An aspartate stands out on one helix of the target, a negative charge set among alanines and a valine. The target is a four helix bundle protein from Polyangiaceae, and the binder is a 118-residue nanobody, numbered sequentially along its chain instead of by an antibody scheme. Every structure and outcome here is a model's prediction, not an experimental result.

Target sequence: MALRIYSIAIDLVRRLRPLIERIGTRDSNLADQLRRAAASVPLNLHEGAYSQGKNVRARFHNALGSAAEVRACLDVAEALGYLDQVDPALRDTLDRIVATVHRLAR

Starting nanobody: QVQLVESGGGMVQPGGSLRLSCAASGFTLSNYNMSWVRRAPGKGPEWVSTISSKGPYTNYADSVKGRFTISRDNAKNTLYLQMNSLKPEDTALYYCAAIHSSKRISHWGQGTQVTVSS

Co-folded model of the target and the binder:
Amino acid sequence: MALRIYSIAIDLVRRLRPLIERIGTRDSNLADQLRRAAASVPLNLHEGAYSQGKNVRARFHNALGSAAEVRACLDVAEALGYLDQVDPALRDTLDRIVATVHRLAR
Amino acid sequence: QVQLVESGGGMVQPGGSLRLSCAASGFTLSNYNMSWVRRAPGKGPEWVSTISSKGPYTNYADSVKGRFTISRDNAKNTLYLQMNSLKPEDTALYYCAAIHSSKRISHWGQGTQVTVSS
Repeated sequence: MALRIYSIAIDLVRRLRPLIERIGTRDSNLADQLRRAAASVPLNLHEGAYSQGKNVRARFHNALGSAAEVRACLDVAEALGYLDQVDPALRDTLDRIVATVHRLAR
Repeated sequence: QVQLVESGGGMVQPGGSLRLSCAASGFTLSNYNMSWVRRAPGKGPEWVSTISSKGPYTNYADSVKGRFTISRDNAKNTLYLQMNSLKPEDTALYYCAAIHSSKRISHWGQGTQVTVSS
């Protein structure tokens, strides 16, 4: 069974790609950090959906950590002036993923 | 006026520990997501850890997870980073940052140097 939140997380990754590229023109280290975290979100959600027992919770906790890392990297990128303003709709999507995954990881 | 001052850096051997402090003045620390960001020699900034302004949530970069602990004391208006099992790749200038992205406000300290070497 595919999680609805998985497709939302894939959409998030698509929307982050141009931001990662913009950050990367200024700072490859932060861009690489964001890229890895962004990819980890849907991958851990997918693995959680097909896991059993304690592995499900562990995968959703990893997804939660990755989503929080995405948020943090975007915050740092804005603060350093690599990005002007991250689209509020994108930040709302990220917040929804965090809240949903937090409930799944209980 | 508004100031963040980091302290607690220094030289330590691999496997050692350090505790960084960040004292805030001119604003209330608990109103911000508080972050540690580090810059290793020859590299750009890397996010290390955040403690959220809302709720008791802490998050860590994969490179430090399980070794570093972020905390704050709101009564002292101070942020901490406990760093254990230090590695040479942790060598960096460590900055404390108060970030409120929705208001587009950020405050940064001057940084404190951590050097991990034999």

That aspartate is target D75, which initially hydrogen-bonds to binder S101 in CDR3. The framework makes much of the starting contact, with binder P45, W47 and W108 covering a strip that includes target A72, V76, A79 and L80. Each variant is built on the incumbent, the best design so far.

## Variant 1: S106T

Binder S106, in CDR3, only grazes target A79. For predicted binding, S106T is strongly detrimental. The variant has no reliable placement on the target, and so faint a contact does not explain why an added methyl group costs this much.

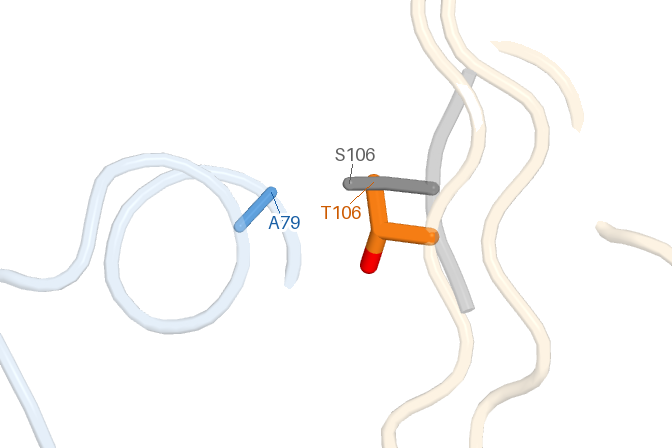
S106T beside target A79, with the old side chain gray, the new one orange and the target's residues blue. These views use one predicted model apiece and draw its polar contacts as dashes; only those that persist from model to model count as bonds in the text.

## Variant 2: Y57I/S106T

The same threonine now comes with an isoleucine replacing CDR2's Y57, which has no lasting target contact. The pair appears to compromise modelled binding severely. No convincing complex forms. S106T alone could account for that, so we learn little about the isoleucine.

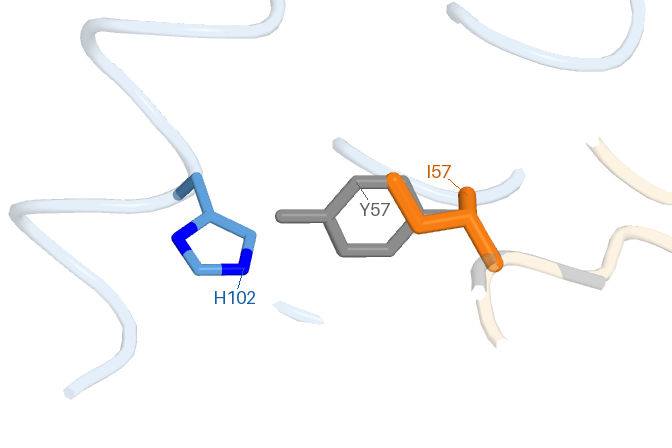
Y57I near target H102, with the variant laid onto the earlier design's pose.

## Variant 3: T50V/N59I/R104H

In CDR2, T50 brushes target A72 and N59 rests on target A68; in CDR3, R104 lies against target Q85. The variant shows much poorer predicted binding. Its position is uncertain, and I cannot separate the loss of polar groups in CDR2 from the loss of the arginine.

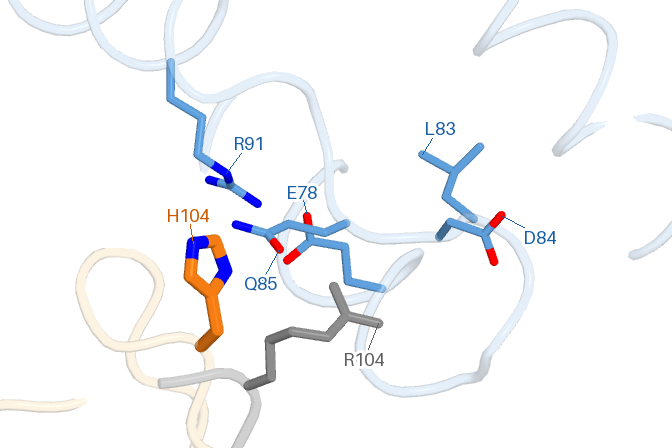
R104H with target E78, L83, D84, Q85 and R91.

## Variant 4: H100N/K103L

Neither H100 nor K103, both in CDR3, touches the target consistently. Placed in the incumbent, H100N/K103L shifts computed binding sharply for the worse, leaving no well-defined complex. The contacts offer no explanation, though these residues may help shape the loop.

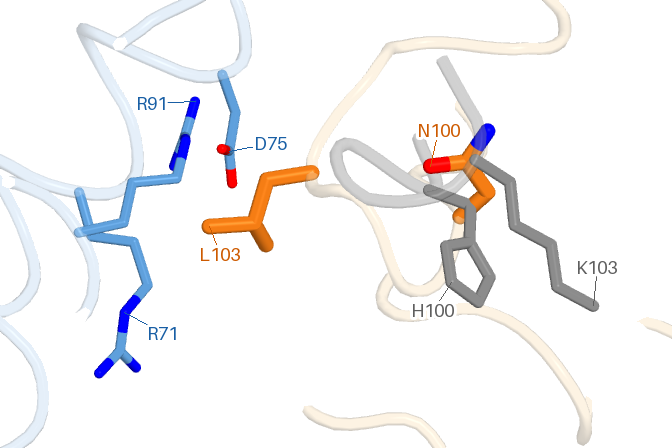
K103L and H100N laid onto the earlier design's pose, with target R71, D75 and R91.

## Variant 5: G55F/Y57I/S102R

G55 and Y57 in CDR2 and S102 in CDR3 all lack a steady partner on the target. Relative to the incumbent, G55F/Y57I/S102R greatly strengthens the predicted association, and all three edits are carried forward.

Binder F55 now lies against target V98 and H102, and binder I57 against target L64 and A68. Binder R102 forms salt bridges with target D92 and D95, runs along target R91 and hydrogen-bonds to its backbone. The nanobody also shifts: its G44 and P45 leave the region of target D27 and N29, while its N33, W47 and T50 engage target D75, L30 and A72, respectively. Burying nonpolar surface and pairing opposite charges probably both help, but no single edit can take the credit.

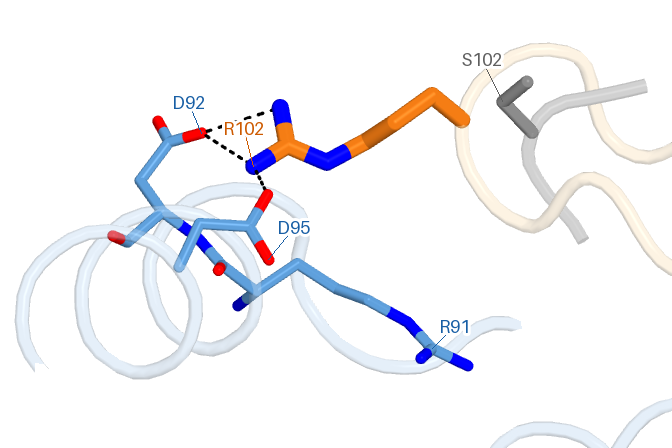
S102R with target R91, D92 and D95.

## Variant 6: P56G

Binder P56 sits between F55 and I57 without a stable target contact of its own. The P56G variant is predicted to perform better than the incumbent, and replaces it. The glycine makes no steady contact either, but binder N59 gains packing against target A68 and a hydrogen bond to the backbone of target E69. Removing proline's backbone restraint may let CDR2 settle more comfortably against the helix.

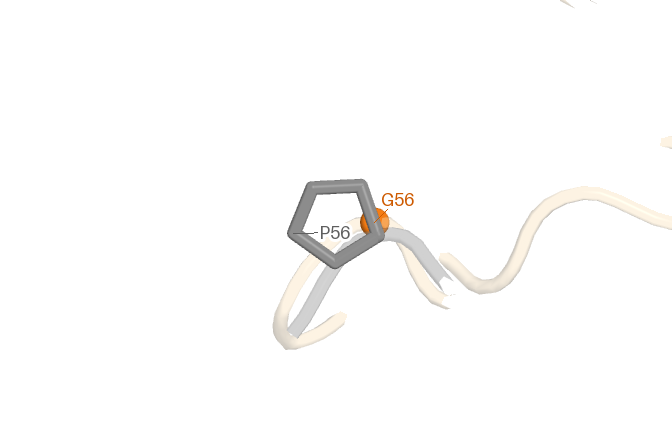
P56G, with no target residue close enough to be drawn.

## Variant 7: T50V/S101K

Binder T50 rests on target A72, while binder S101 hydrogen-bonds to target D75 and R91 and packs against the latter. For computed binding, T50V/S101K is highly detrimental, and no dependable pose emerges. Lysine may be repelled by target R91, and valine removes the threonine's hydroxyl; either could be responsible.

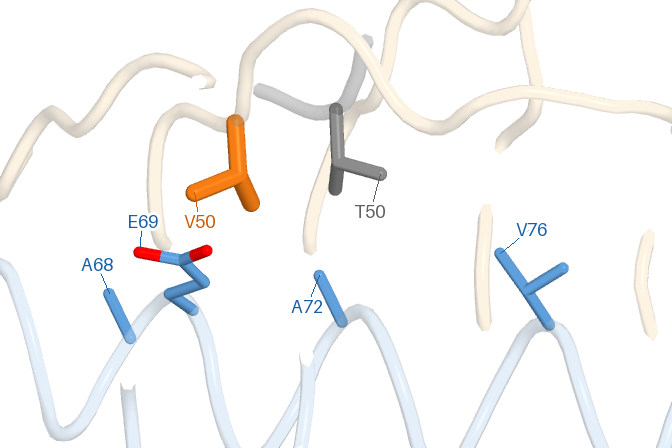
T50V with target A68, E69, A72 and V76.

## Variant 8: F55Q/R104N

Binder F55 covers target V98 and H102. Binder R104 at this stage forms a salt bridge with target D84, and packs against and hydrogen-bonds to target Q85. F55Q/R104N appears to compromise predicted binding badly. Binder Q55 finds no regular partner, N104 merely skims target E78, and N59 and R102 lose hydrogen bonds to the target backbone. Giving up an aromatic contact and a charge pair together plausibly loosens both loops.

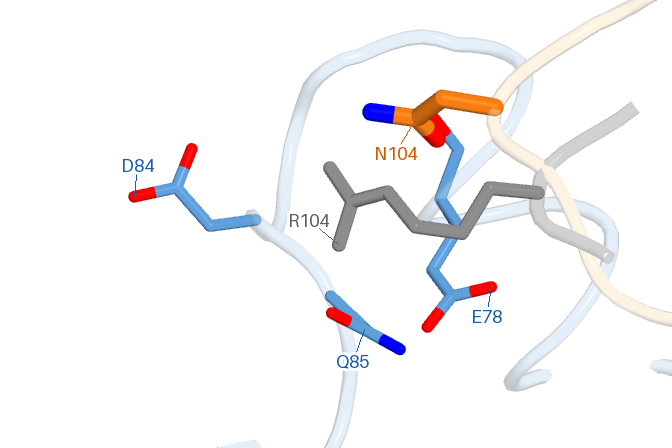
R104N with target E78, D84 and Q85.

## Variant 9: T50N

Here binder T50, seated on target A72, changes alone. The T50N variant shows far poorer modelled binding. Asparagine still reaches the alanine, but binder W47 loses target L30. That modest change hardly explains the size of the drop; I suspect threonine's compact, branched shape suits this spot better than a more polar amide.

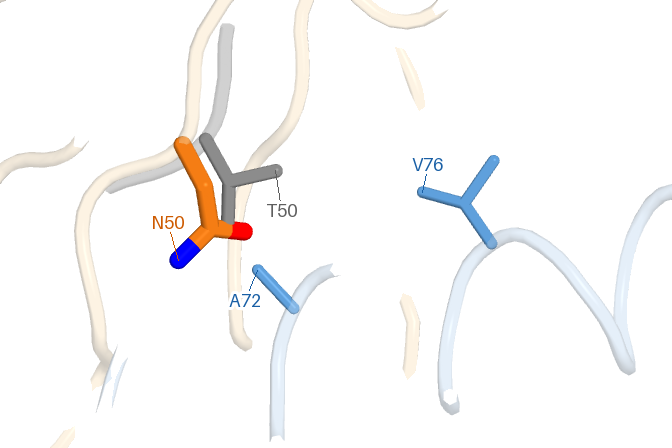
T50N with target A72 and V76.

## Variant 10: I99Q/R102Y

In CDR3, I99 lies across target D75, V76 and A79, and R102 holds target R91, D92 and D95. Placed in the incumbent, I99Q/R102Y shifts predicted binding very unfavorably. The nanobody cannot be placed with confidence. Likely causes are a polar amide on a largely nonpolar patch, the loss of the charge facing the aspartates, or both.

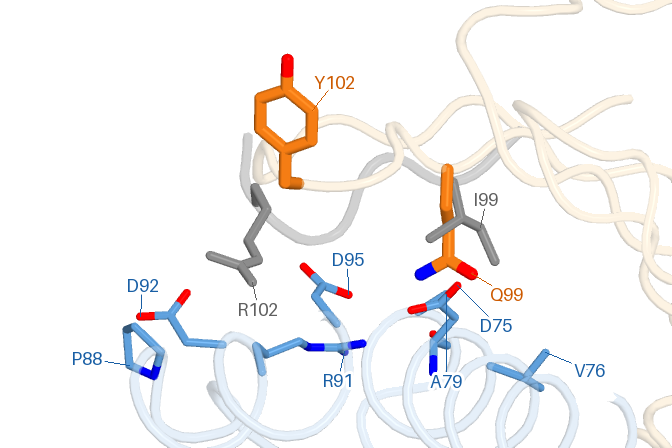
I99Q and R102Y laid onto the earlier design's pose, with target D75, V76, A79, P88, R91, D92 and D95.

## Variant 11: N33Y/S101N/R102N

N33, in CDR1, hydrogen-bonds to target D75; binder S101 bonds to target D75 and R91; and binder R102 pairs with target D92 and D95. Relative to the incumbent, these edits greatly weaken the computed association. There is no trustworthy complex to inspect, but they probably disrupt this polar network, since tyrosine needs more room and asparagine lacks arginine's reach and charge.

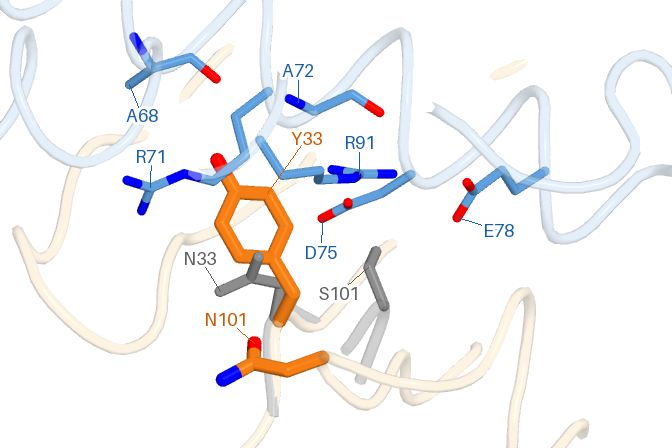
S101N and N33Y laid onto the earlier design's pose, with target A68, R71, A72, D75, E78 and R91.

## Variant 12: R104Y/S106D

Binder R104 engages target D84 and Q85, and binder S106 just reaches target A79. The variant is predicted to perform far worse than the incumbent, and its docking is unresolved. Removing a positive charge while adding a negative one may suit CDR3 poorly near target E78 and D84.

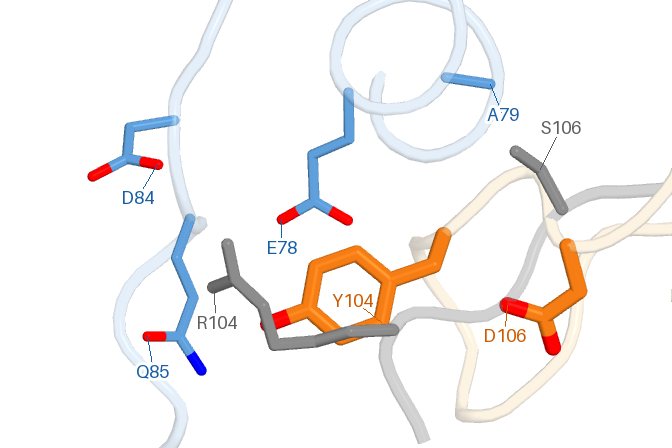
R104Y and S106D laid onto the earlier design's pose, with target E78, A79, D84 and Q85.

## Variant 13: N33W/F55Q/R104T

These edits touch every CDR: N33 at target D75, F55 at target V98 and H102, and R104 at target D84 and Q85. For expected binding, the combination is severely detrimental, with no clear pose. F55Q has again come with loss of binder R104, so their costs remain entangled, and the bulky tryptophan may add crowding.

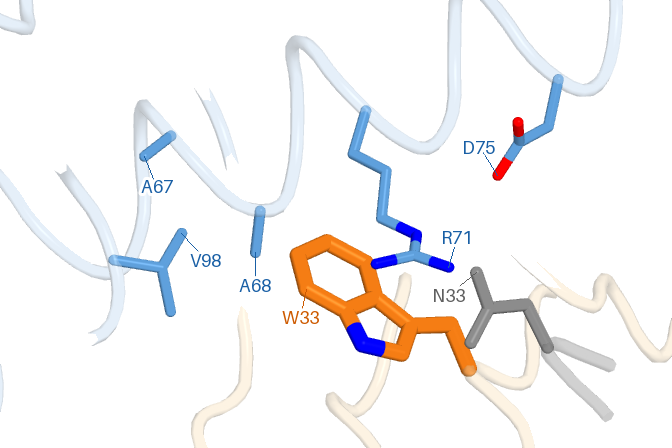
N33W with target A67, A68, R71, D75 and V98.

## Variant 14: I57P

Binder I57 nestles against target L64 and A68. I57P appears to compromise modelled binding heavily. Proline keeps no steady contact, and the nanobody slips toward its starting arrangement, regaining framework contacts with target D27, N29 and Q33 while its N33, W47 and T50 let go of target D75, L30 and A72. Isoleucine's packing, or a backbone shape that proline cannot adopt, seems to support the shifted pose.

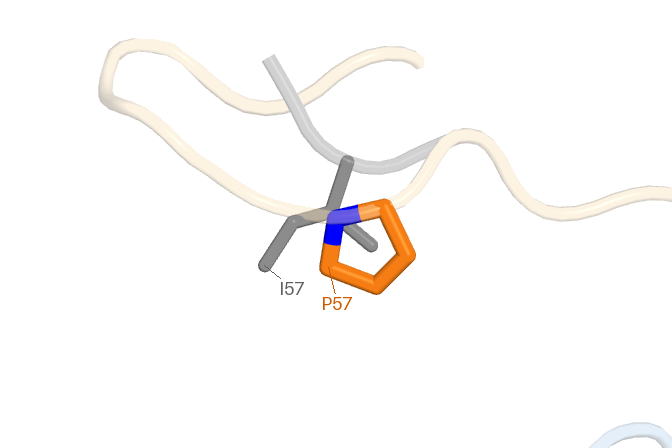
I57P, with the old binder laid onto the new pose and no target residue close enough to be drawn.

## Variant 15: F55Y/I57Y/R102S

Binder F55, on target V98 and H102, gains a hydroxyl. Binder I57, on target L64 and A68, and binder R102, on target R91, D92 and D95, revert to their starting residues. The variant shows much poorer predicted binding. None of the new side chains holds onto the target, which suggests that these positions anchor the interface as a group, without telling us which edit does the damage.

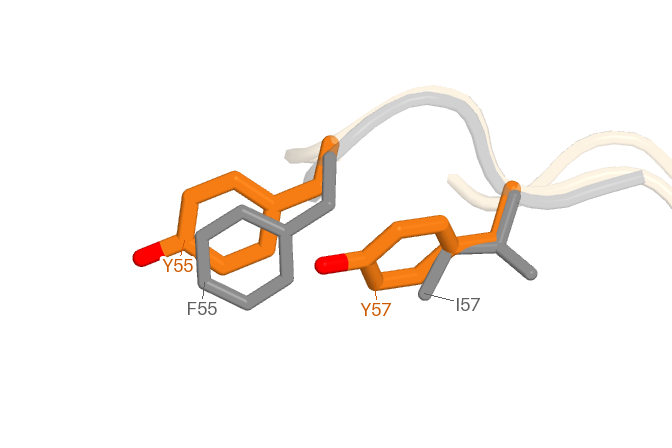
I57Y and F55Y, with the old binder laid onto the new pose and no target residue near enough to draw.

## Variant 16: N33S/S52D

Binder N33 hydrogen-bonds to target D75, while S52 in CDR2 has no regular partner. Placed in the incumbent, N33S/S52D shifts predicted binding favorably, and both edits are kept.

Binder S33 preserves the bond to target D75, and binder D52 forms a salt bridge with target R71. Meanwhile binder N59 comes off target A68, and binder S101 gives up its hydrogen bonds to target D75 and R91. The new charge pair is the likeliest source of the gain, although the smaller serine could contribute.

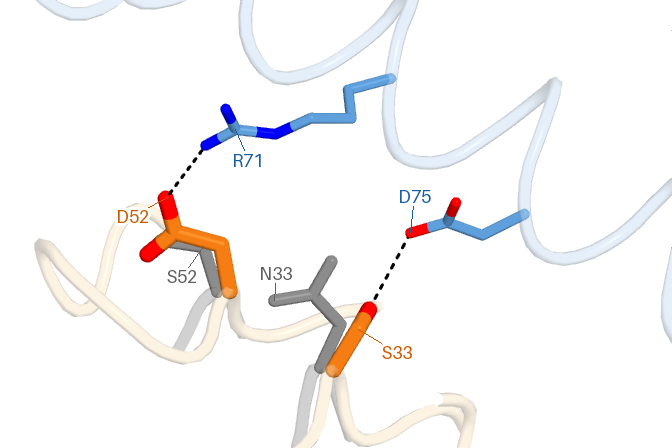
N33S and S52D with target R71 and D75.

## Variant 17: I57F/S106Y

Binder I57 sits on target L64 and A68, and binder S106 lightly touches target A79. The I57F/S106Y variant is predicted to perform on par with the incumbent, which stays. Binder F57 covers the same patch, and binder Y106 lies against target E78 and A79, hydrogen-bonding to the glutamate. Other contacts reshuffle: binder S101 gains bonds to target E78 and Q85, for example, while binder I99 loses target V76. Gains and losses may simply cancel.

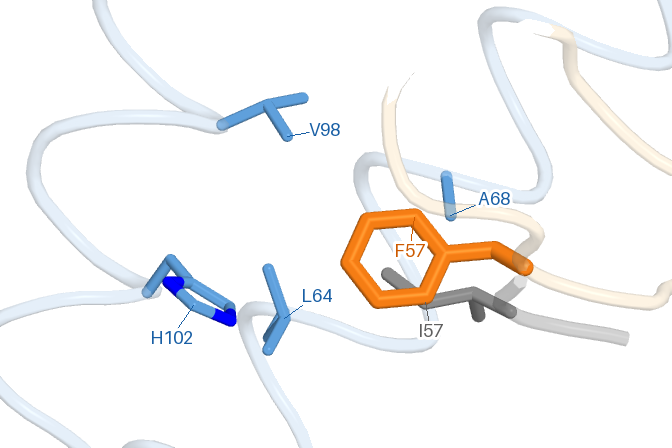
I57F with target L64, A68, V98 and H102.

## Variant 18: F55Y/S101Y

Binder F55 rests on target V98 and H102, and binder S101 now only brushes target D75, E78 and R91. For predicted binding, F55Y/S101Y is about neutral, and it is not carried forward. Binder Y55 keeps the same partners, so its hydroxyl alone probably does not explain variant 15. Binder Y101 packs against target R91 and bonds to target D95, but binder R102 loses its hold on target R91, apparently an even trade.

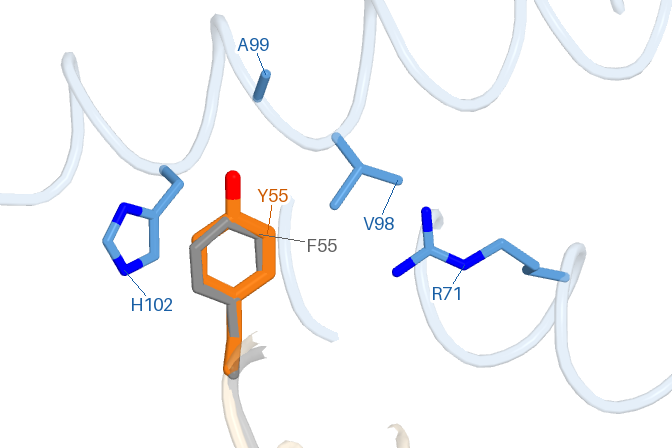
F55Y with target R71, V98, A99 and H102.

## Variant 19: S33K/T50L/R104G

Binder S33, T50 and R104 contact target D75, A72 and Q85, respectively. S33K/T50L/R104G appears to compromise computed binding greatly. Binder K33 forms a salt bridge with target D75 but also brings its positive charge close to target R71. Binder L50 stays on the alanine, G104 loses contact, and binder F55 and D62 come away from target V98 and Q33. Repulsion, extra bulk and the missing arginine could each outweigh the new salt bridge.

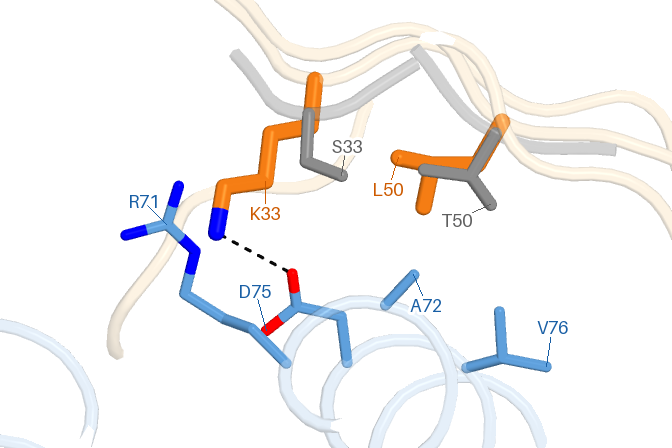
S33K and T50L with target R71, A72, D75 and V76.

## What this target wants

The best design is variant 16, which carries N33S/S52D/G55F/P56G/Y57I/S102R. Its predicted binding is far better than the start's, and its interface is confidently modelled.

Final nanobody: QVQLVESGGGMVQPGGSLRLSCAASGFTLSNYSMSWVRRAPGKGPEWVSTIDSKFGITNYADSVKGRFTISRDNAKNTLYLQMNSLKPEDTALYYCAAIHSRKRISHWGQGTQVTVSS

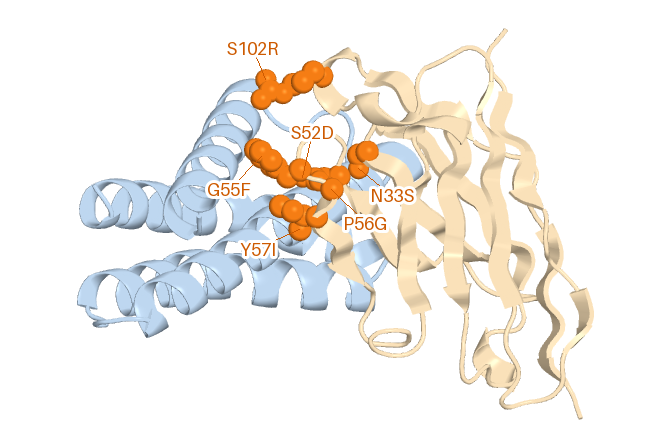
The whole final complex, with the target pale blue, the binder pale orange and side chains that differ from the start as orange spheres.

The predictions favor nonpolar packing along the helices. Binder P45, W47, I99 and W108 together cover target L30, V76, A79 and L80, while binder T50 fits against target A72. In CDR2, they favor an aromatic ring at 55 for target V98 and H102, glycine over proline at 56, and a hydrophobic residue at 57 for target L64 and A68. Tyrosine at 55 and phenylalanine at 57 are tolerated in variants that bring no gain.

Around that packing, they favor matched polar partners: arginine at binder 102 for target D92 and D95, aspartate at binder 52 for target R71, and a small, neutral hydrogen-bond donor at binder 33 for target D75. Framework D62 adds a salt bridge with target R36. Several of these preferences rest on edits made together.

The predictions argue most directly against binder T50N, I57P and S106T, each costly alone. Every variant that replaces binder T50 or R104, or puts a large residue at 33, also fares much worse, though mostly in company with other edits. Extra contacts from tyrosine at binder 101 or 106 come with losses elsewhere and no predicted advantage.